Interviewer: This site on DivK, the polar-differentiation response regulator from Betaproteobacteria, mixes greasy side chains with charges and exposed backbone. How does a minibinder cover the nonpolar parts without leaving polar groups stripped of water and partners?

The target sequence is: MGRRLLLVEDDERSRRLLVDVLGYYGFEVVSVGSGEEAIEVARRSLPDAALLDIQLPGISGFEVLAALRSMQGTDRLPILAVTASVMHEERARILEAGFDAYVPKPVNIRELTELLQRLLPESGPHDRG

The starting binder is: MKKYFSSKAAKSVLEWLKEPLKEAEKKFGPGDKEFRKKVREVREKFNSVDPKEVDLDMLQEGINALFIYRKKVKKQQ

A model of the two together, with the target as the first chain:
């Protein structure tokens, strides 16, 4: 299927809602509430993309990004930052750190799913053959 | 167009907004008027709709309301 998402969001309600919505769009979502759990999950099985809340209790989304990028096979792994910050300088910092995109909160379902579909297009006919 | 979501997604919104909506309606005071109005509107809309007819716009309203609620809680702490 090639559309497995790692979702890192500390608010349980937001996490469960996003899992249901993204599942409706055909994504397989593994969700965790902390950066530490995210790293553990990724070590066992790399996702096809990651959505990281920047502001997590404990280690931050920037620290999770660094850990994921240190793993083998993650050079082209799409890693998206999810944040409530809309300041221009914060967006630049996010992209300079190595996030592939910025997703503002509150999450816009249409924009997020369109972005994910561009980053993780459905497998072509030869892949599903 | 396929705009309708599964009843599972609709139920998730209803369940996860239940406590924030109750808390918002119990709070009183001028400083919370905008928050209380928004939460009440979302509650009334979701209480009156068949979960099988929840569309993307309604789910988006639920996400927005939850975000506003969480922002209020964090600011008070």
């Amino acid at each position: 299927m090639g559309r497995r998402l790692l979702l890192v969001e500390d608010d349980e309600r937001s996490r469960r809602l996003l899992v249901d919505v993204l599942g409706y769009y055909g994504f397989e979502v593994v969700s965790v509430g902390s950066g530490e759990e995210a790293i553990e999950v990724a070590r066992r099985s790399l996702p096809d993309a990651a959505l990281l809340d920047i502001q997590l209790p404990g280690i931050s989304g920037f620290e999770v990004l660094a850990a994921l990028r240190s793993m083998q096979g993650t050079d082209r792994l799409p890693i998206l930052a999810v944040t409530a910050s809309v300041m221009h300088e914060e967006r630049a910092r996010i992209l300079e750190a190595g996030f592939d995109a910025y997703v503002p909160k509150p999450v816009n379902i249409r924009e997020l799913t369109e972005l994910l579909q561009r980053l993780l297009p459905e497998s072509g006919p030869h892949d599903r053959g | 167009m396929k705009k309708y979501f599964s009843s599972k997604a609709a139920k998730s919104v209803l369940e996860w907004l239940k406590e924030p909506l109750k808390e918002a309606e119990k709070k009183f005071g001028p400083g919370d008027k905008e928050f209380r109005k928004k939460v009440r509107e979302v509650r009334e809309k979701f209480n009156s709709v068949d979960p099988k007819e929840v569309d993307l716009d309604m789910l988006q309203e639920g996400i927005n309301a939850l975000f506003i609620y969480r922002k209020k809680v964090k600011k008070q702490q």

Designer: Every structure and outcome here is computed, with no measured affinity behind it. At the start, binder Y4 and F5 meet target Y24 from a loop, while V13 and W16 in helix 1 lie against the target helix carrying R13, R16 and L17. In binder helix 3, L56, I63 and F67 cover target residues including I109 and P106, Q60 hydrogen-bonds to the target backbone, and R70 forms a salt bridge with target D11.

Interviewer: What does K3D+A9F+R70S do?

Designer: It is predicted to be helpful and becomes the best design so far. Binder A9, in helix 1, has no steady contact, whereas F9 reaches target D20, V21 and Y24, plausibly filling empty space. D3 grazes target Y25, and S70 gives up the salt bridge. Elsewhere, binder S6 replaces Y4 in bonding to target Y24, W16 bonds to target D20, and E23 pairs with target R13. No single substitution can take the credit.

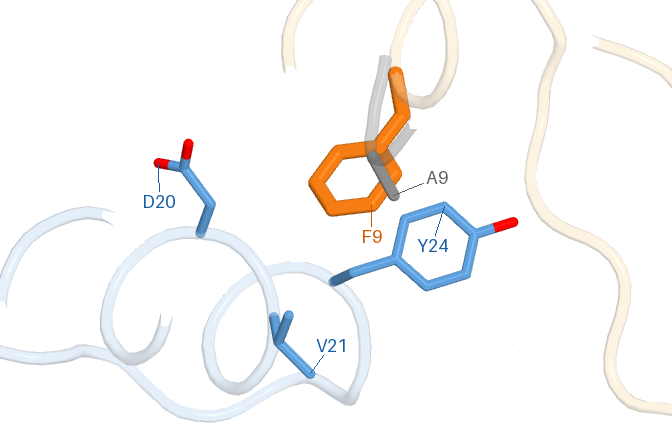
A9F beside target D20, V21 and Y24, with the old binder laid onto the new pose, the old side chain gray, the new orange and target residues blue. Dashes in these pictures mark polar contacts in a single prediction; the text follows the consensus of the predictions, so the two can differ.

Interviewer: And I63Y, in helix 3?

Designer: This substitution is predicted to be helpful and is kept. Isoleucine touches target L17 and I109; tyrosine retains both and adds S14, L18, P106 and V107. The larger ring probably fills the space between the target's helix and loop more completely.

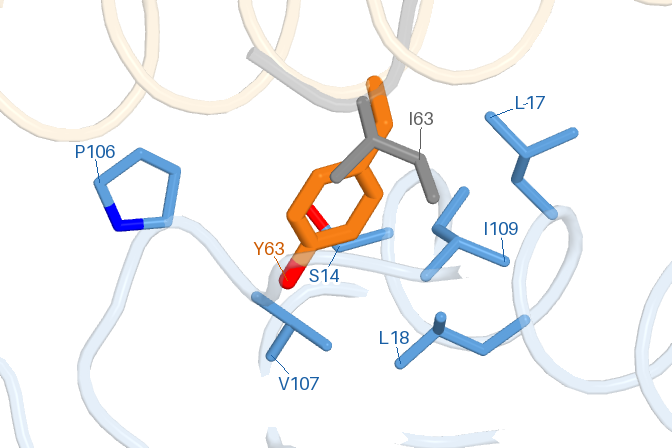
I63Y among target S14, L17, L18, P106, V107 and I109.

Interviewer: How does M1K+L66N fare?

Designer: The pair is predicted to be harmful, so it is dropped. In helix 3, N66 keeps leucine's contact with target R13 and adds hydrogen bonds to target D11 and S14. However, binder positions 1 and 5 lose touch with target Y25, and Y63 with target I109. New hydrogen bonds may not repay lost packing and the cost of shedding water.

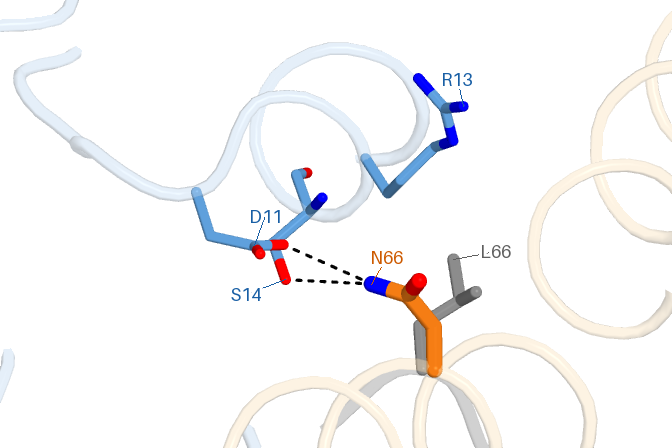
L66N with target D11, R13 and S14.

Interviewer: What about F5V, in the opening loop?

Designer: It is predicted to be harmless, essentially neutral, and F5 stays. Phenylalanine rests against target Y24 and Y25, valine against Y24 alone. Binder L56 shifts from target I109 to Y25, which may compensate.

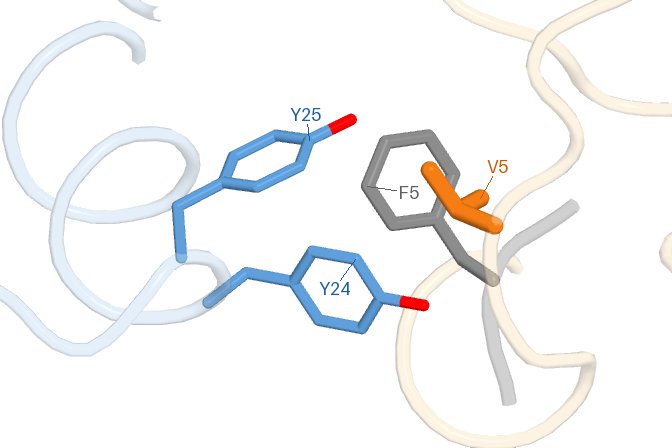
F5V next to target Y24 and Y25.

Interviewer: What happens with F9M?

Designer: Methionine is predicted to be harmful here, and F9 remains. It still meets target D20 and Y24 but misses V21, and the hydrogen bonds from binder S6 and W16 disappear. A rigid ring seems to support this region better than a flexible chain.

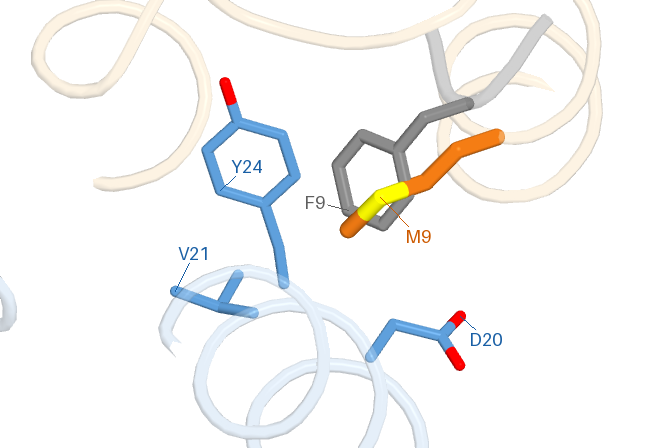
F9M against target D20, V21 and Y24.

Interviewer: And the variant D3W+W16D+Y63I?

Designer: It is predicted to be very harmful and is discarded. No reliable bound arrangement emerges, so only the old contacts can guide us. It removes the broad packing of binder Y63 and the W16 ring that covers target R16 and L17. Aspartate near target D20 could add repulsion, but these effects cannot be separated from that of D3W.

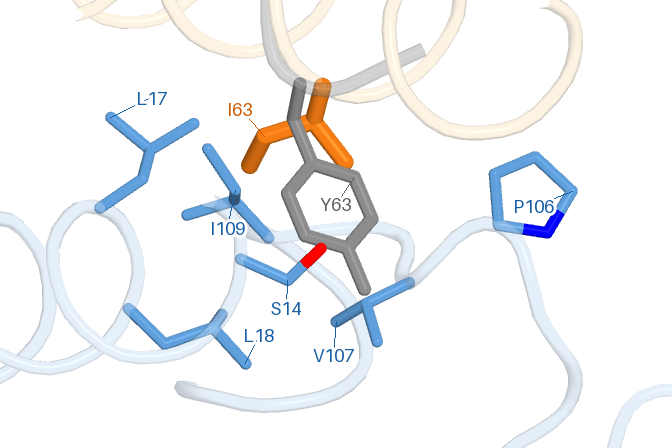
Y63I with target S14, L17, L18, P106, V107 and I109.

Interviewer: What comes of S6Y+Q60W?

Designer: Together they are predicted to be severely harmful, and neither is kept. The binder's placement becomes uncertain. Beforehand, S6 makes a backbone hydrogen bond with target Y24, and Q60 bonds to the backbone of target V107 and I109. Glutamine's amide both donates and accepts hydrogen bonds, which tryptophan cannot imitate, so that loss is one plausible cause.

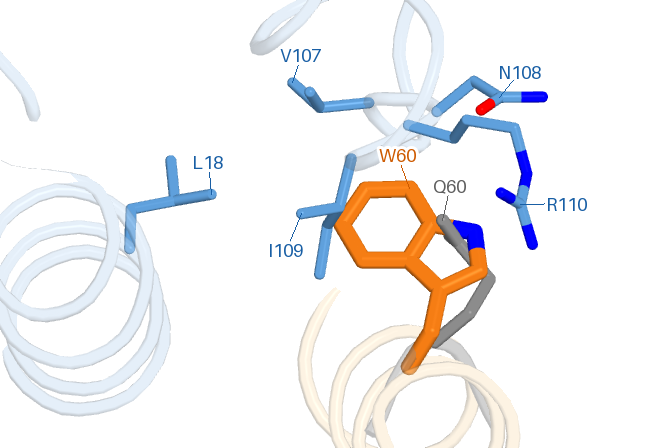
Q60W near target V107, N108 and I109, with the variant laid onto the earlier design's pose.

Interviewer: How about Q60A+F67M?

Designer: This variant is predicted to be strongly harmful and is set aside, with no dependable pose to inspect. Alanine lacks the amide of Q60, and methionine replaces the ring lying on target K105 and P106. Both substitutions alter how helix 3 meets the same target loop, and either could be responsible.

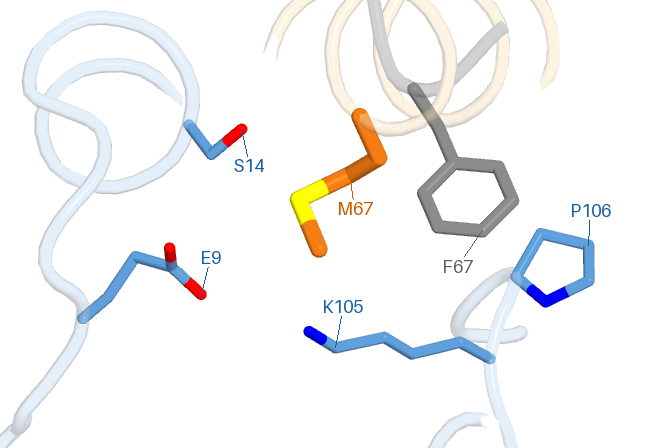
F67M beside target E9, S14, K105 and P106.

Interviewer: What does W16E+L56W give?

Designer: It is predicted to be very harmful, leaving the best design so far unchanged. Its new contacts are too uncertain to describe. Glutamate would put a negative charge where W16 donates a hydrogen bond to target D20, while tryptophan might crowd the spot where L56 meets target I109 and R110.

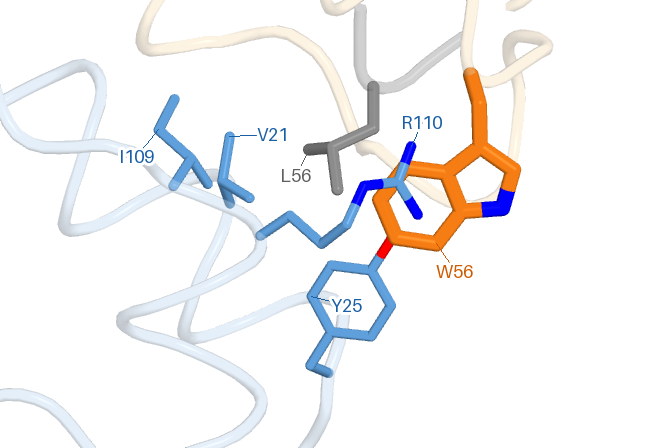
L56W near target V21, Y25, I109 and R110, with the variant superimposed on the earlier design's pose.

Interviewer: Back in the loop, what about F5H?

Designer: Histidine is predicted to be harmful and is not adopted. It only brushes target Y24 and loses Y25, while binder S6 and W16 lose their hydrogen bonds. Since valine is tolerated, nonpolar character appears to matter more here than having a ring.

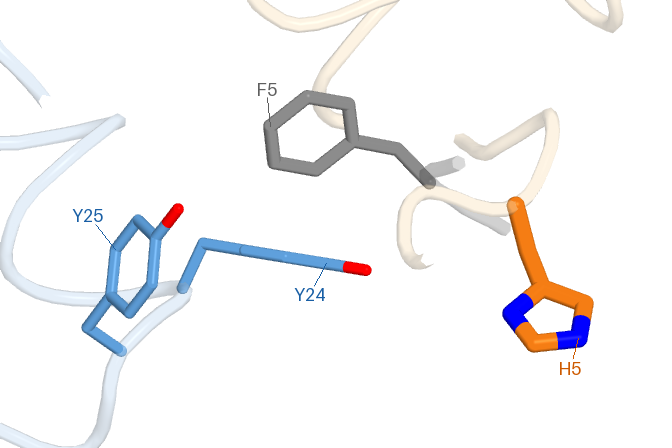
F5H alongside target Y24 and Y25.

Interviewer: And Y63K+Y69E, both in helix 3?

Designer: The combination is predicted to be highly harmful and is dropped. It yields no trustworthy complex. Lysine would bring a charge into the largely nonpolar pocket that Y63 fills, which is probably costly, but the ring of binder Y69 against target R13 is removed too.

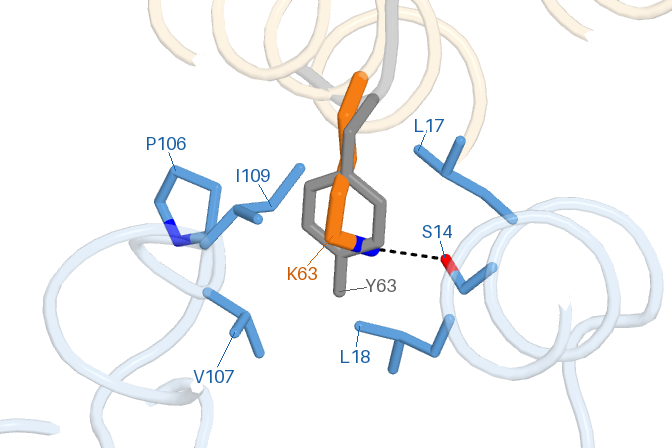
Y63K amid target S14, L17, L18, P106, V107 and I109.

Interviewer: What is the effect of S6N?

Designer: It is predicted to be helpful and joins the best design so far. Serine and asparagine make the same backbone hydrogen bond from the loop to target Y24, so the contacts do not explain the gain.

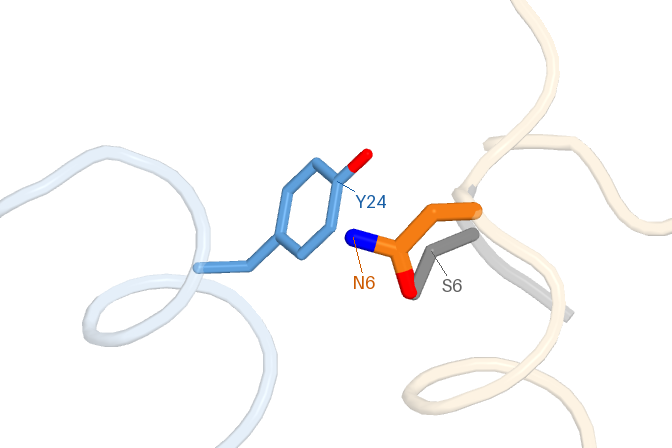
S6N next to target Y24.

Interviewer: How does F9L+L56V compare?

Designer: This pair is predicted to be very harmful, so F9 and L56 stay. L9 keeps target D20 but loses V21 and Y24; V56 keeps target I109 and trades R110 for Y25. Binder N6 also loses its backbone bond. The result fits the earlier suggestion that position 9 benefits from a ring, though L56V may contribute.

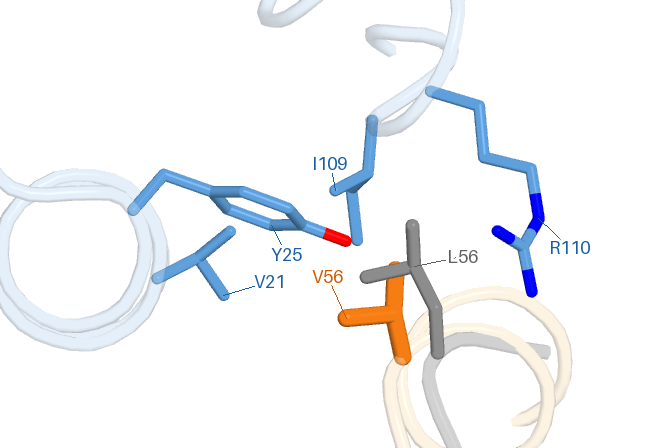
L56V with target V21, Y25, I109 and R110.

Interviewer: What about K26D+L59I?

Designer: The variant is predicted to be helpful, and both substitutions carry forward. In helix 3, L59 only skims target L17, V21 and I109, whereas I59 settles against target L17. Binder Y63 gains a hydrogen bond to the backbone of target V107, and W16 reaches target R13. Isoleucine's branching may fit better, but position 26 in helix 1 could matter despite having no steady contact before or after.

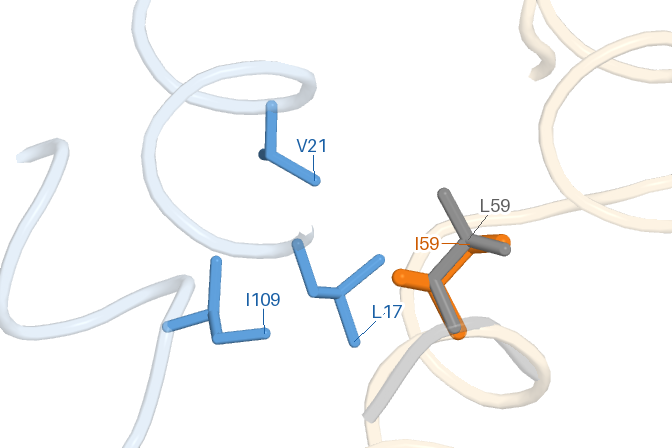
L59I beside target L17, V21 and I109.

Interviewer: And S70K, further along helix 3?

Designer: Lysine is predicted to be strongly harmful, and S70 is retained. Serine just grazes target D11; lysine lies against it without forming a salt bridge, and binder Y63 loses its bond to target V107. These changes hardly explain so large a penalty, but they show that a nearby opposite charge guarantees nothing.

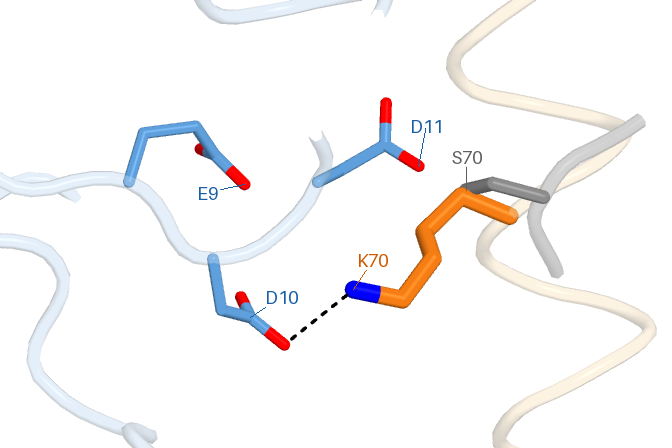
S70K near target E9, D10 and D11.

Interviewer: What follows from E23W+N64F?

Designer: It is predicted to be severely harmful and is left behind. F64, in helix 3, presses on target P106, which asparagine only brushes. W23, in helix 1, finds no steady partner and forfeits the salt bridge to target R13, which binder W16 also leaves. The losses around that arginine may outweigh the added packing.

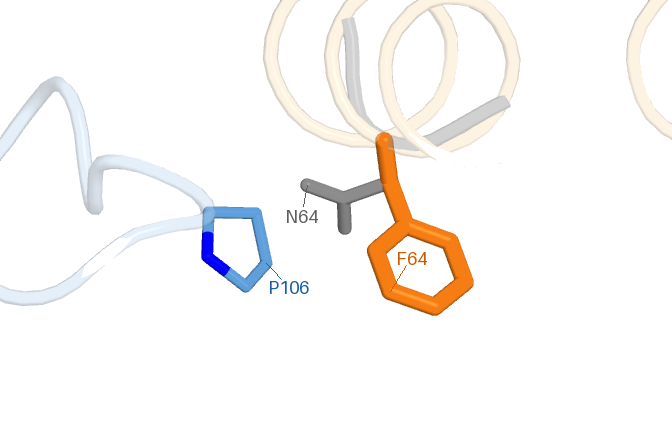
N64F against target P106.

Interviewer: What does W16H do alone?

Designer: It is predicted to be very harmful, so tryptophan stays. Histidine hydrogen-bonds to target R16 and D20 and still lies against R16, but no longer covers target R13 or L17. Keeping the bond to D20 is apparently insufficient without tryptophan's broad nonpolar face, consistent with the variants carrying W16D and W16E.

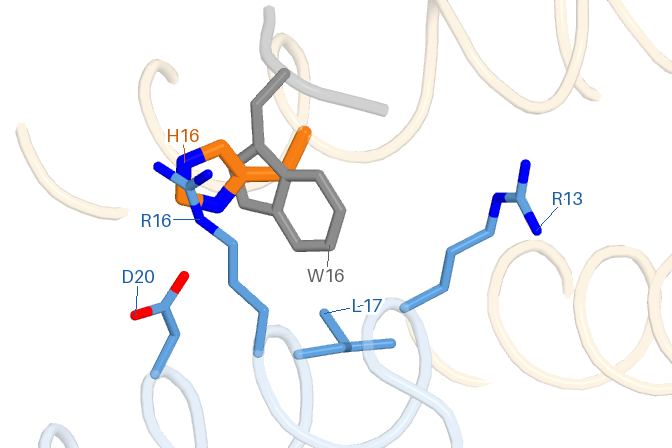
W16H with target R13, R16, L17 and D20.

Interviewer: And L17M+F67Y on the binder?

Designer: These are predicted to be helpful together and are kept. In helix 1, binder M17 rests on target L17, which the old leucine scarcely reaches. Y67 preserves phenylalanine's contacts with target K105 and P106. Binder N6 gains packing on target Y24, although W16 leaves target R13 and Y63 loses its backbone bond. Methionine's reach may help, but neither substitution is isolated.

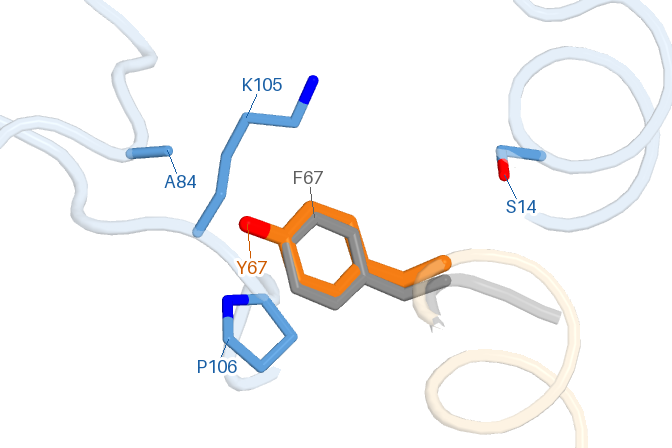
F67Y beside target S14, A84, K105 and P106.

Interviewer: How does P20S fare?

Designer: Serine is predicted to be highly harmful and is rejected. Proline in helix 1 sits against target R13, while serine makes only glancing contact, and binder Y63 loses target L18. Proline may supply both packing and a local helix shape that positions its neighbors.

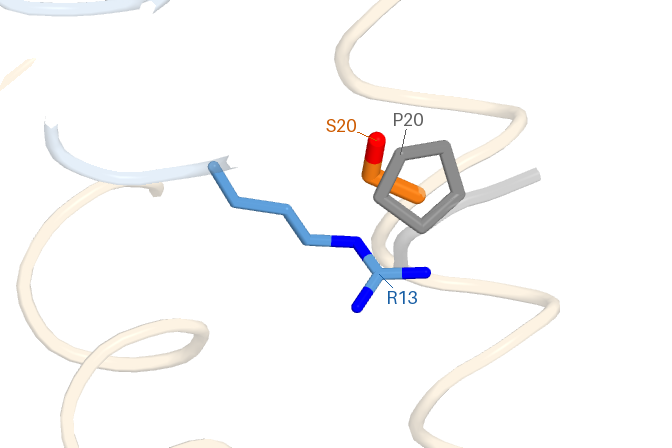
P20S next to target R13.

Interviewer: Which design is best overall?

Designer: The one carrying K3D+S6N+A9F+L17M+K26D+L59I+I63Y+F67Y+R70S. It is predicted to be far better than the start, with a confidently modelled interface.

Its sequence is: MKDYFNSKFAKSVLEWMKEPLKEAEDKFGPGDKEFRKKVREVREKFNSVDPKEVDLDMIQEGYNALYIYSKKVKKQQ

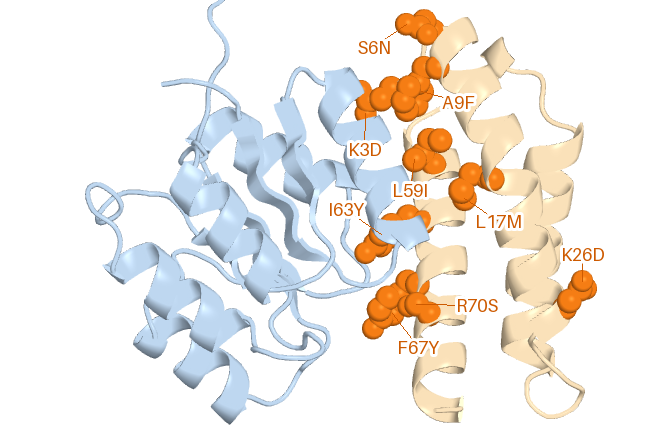
The whole final complex, with the target pale blue, the binder pale orange and side chains that differ from the start as orange spheres.

Interviewer: What does this target want from a binder?

Designer: The predictions favor aromatic side chains at the core: binder F9 on target V21 and Y24, W16 covering target R16 and L17 while bonding to D20, and Y63 between target L18 and the P106 loop. Around them, they favor a nonpolar residue at binder position 5, asparagine at 6 and proline at 20.

With less direct support, they favor binder M17 and I59 on target L17, L56 on target I109, a ring at 67 on target P106, and the Q60 amide against the target backbone. Salt bridges line the modelled rim, joining binder E23 to target R13, D3 and D57 to target R110, and K74 to target D10.

They disfavor replacing the core rings with smaller, flexible or charged side chains, histidine at binder position 5, and lysine at 70. Extra hydrogen bonds are not expected to help when they come at the expense of nonpolar packing.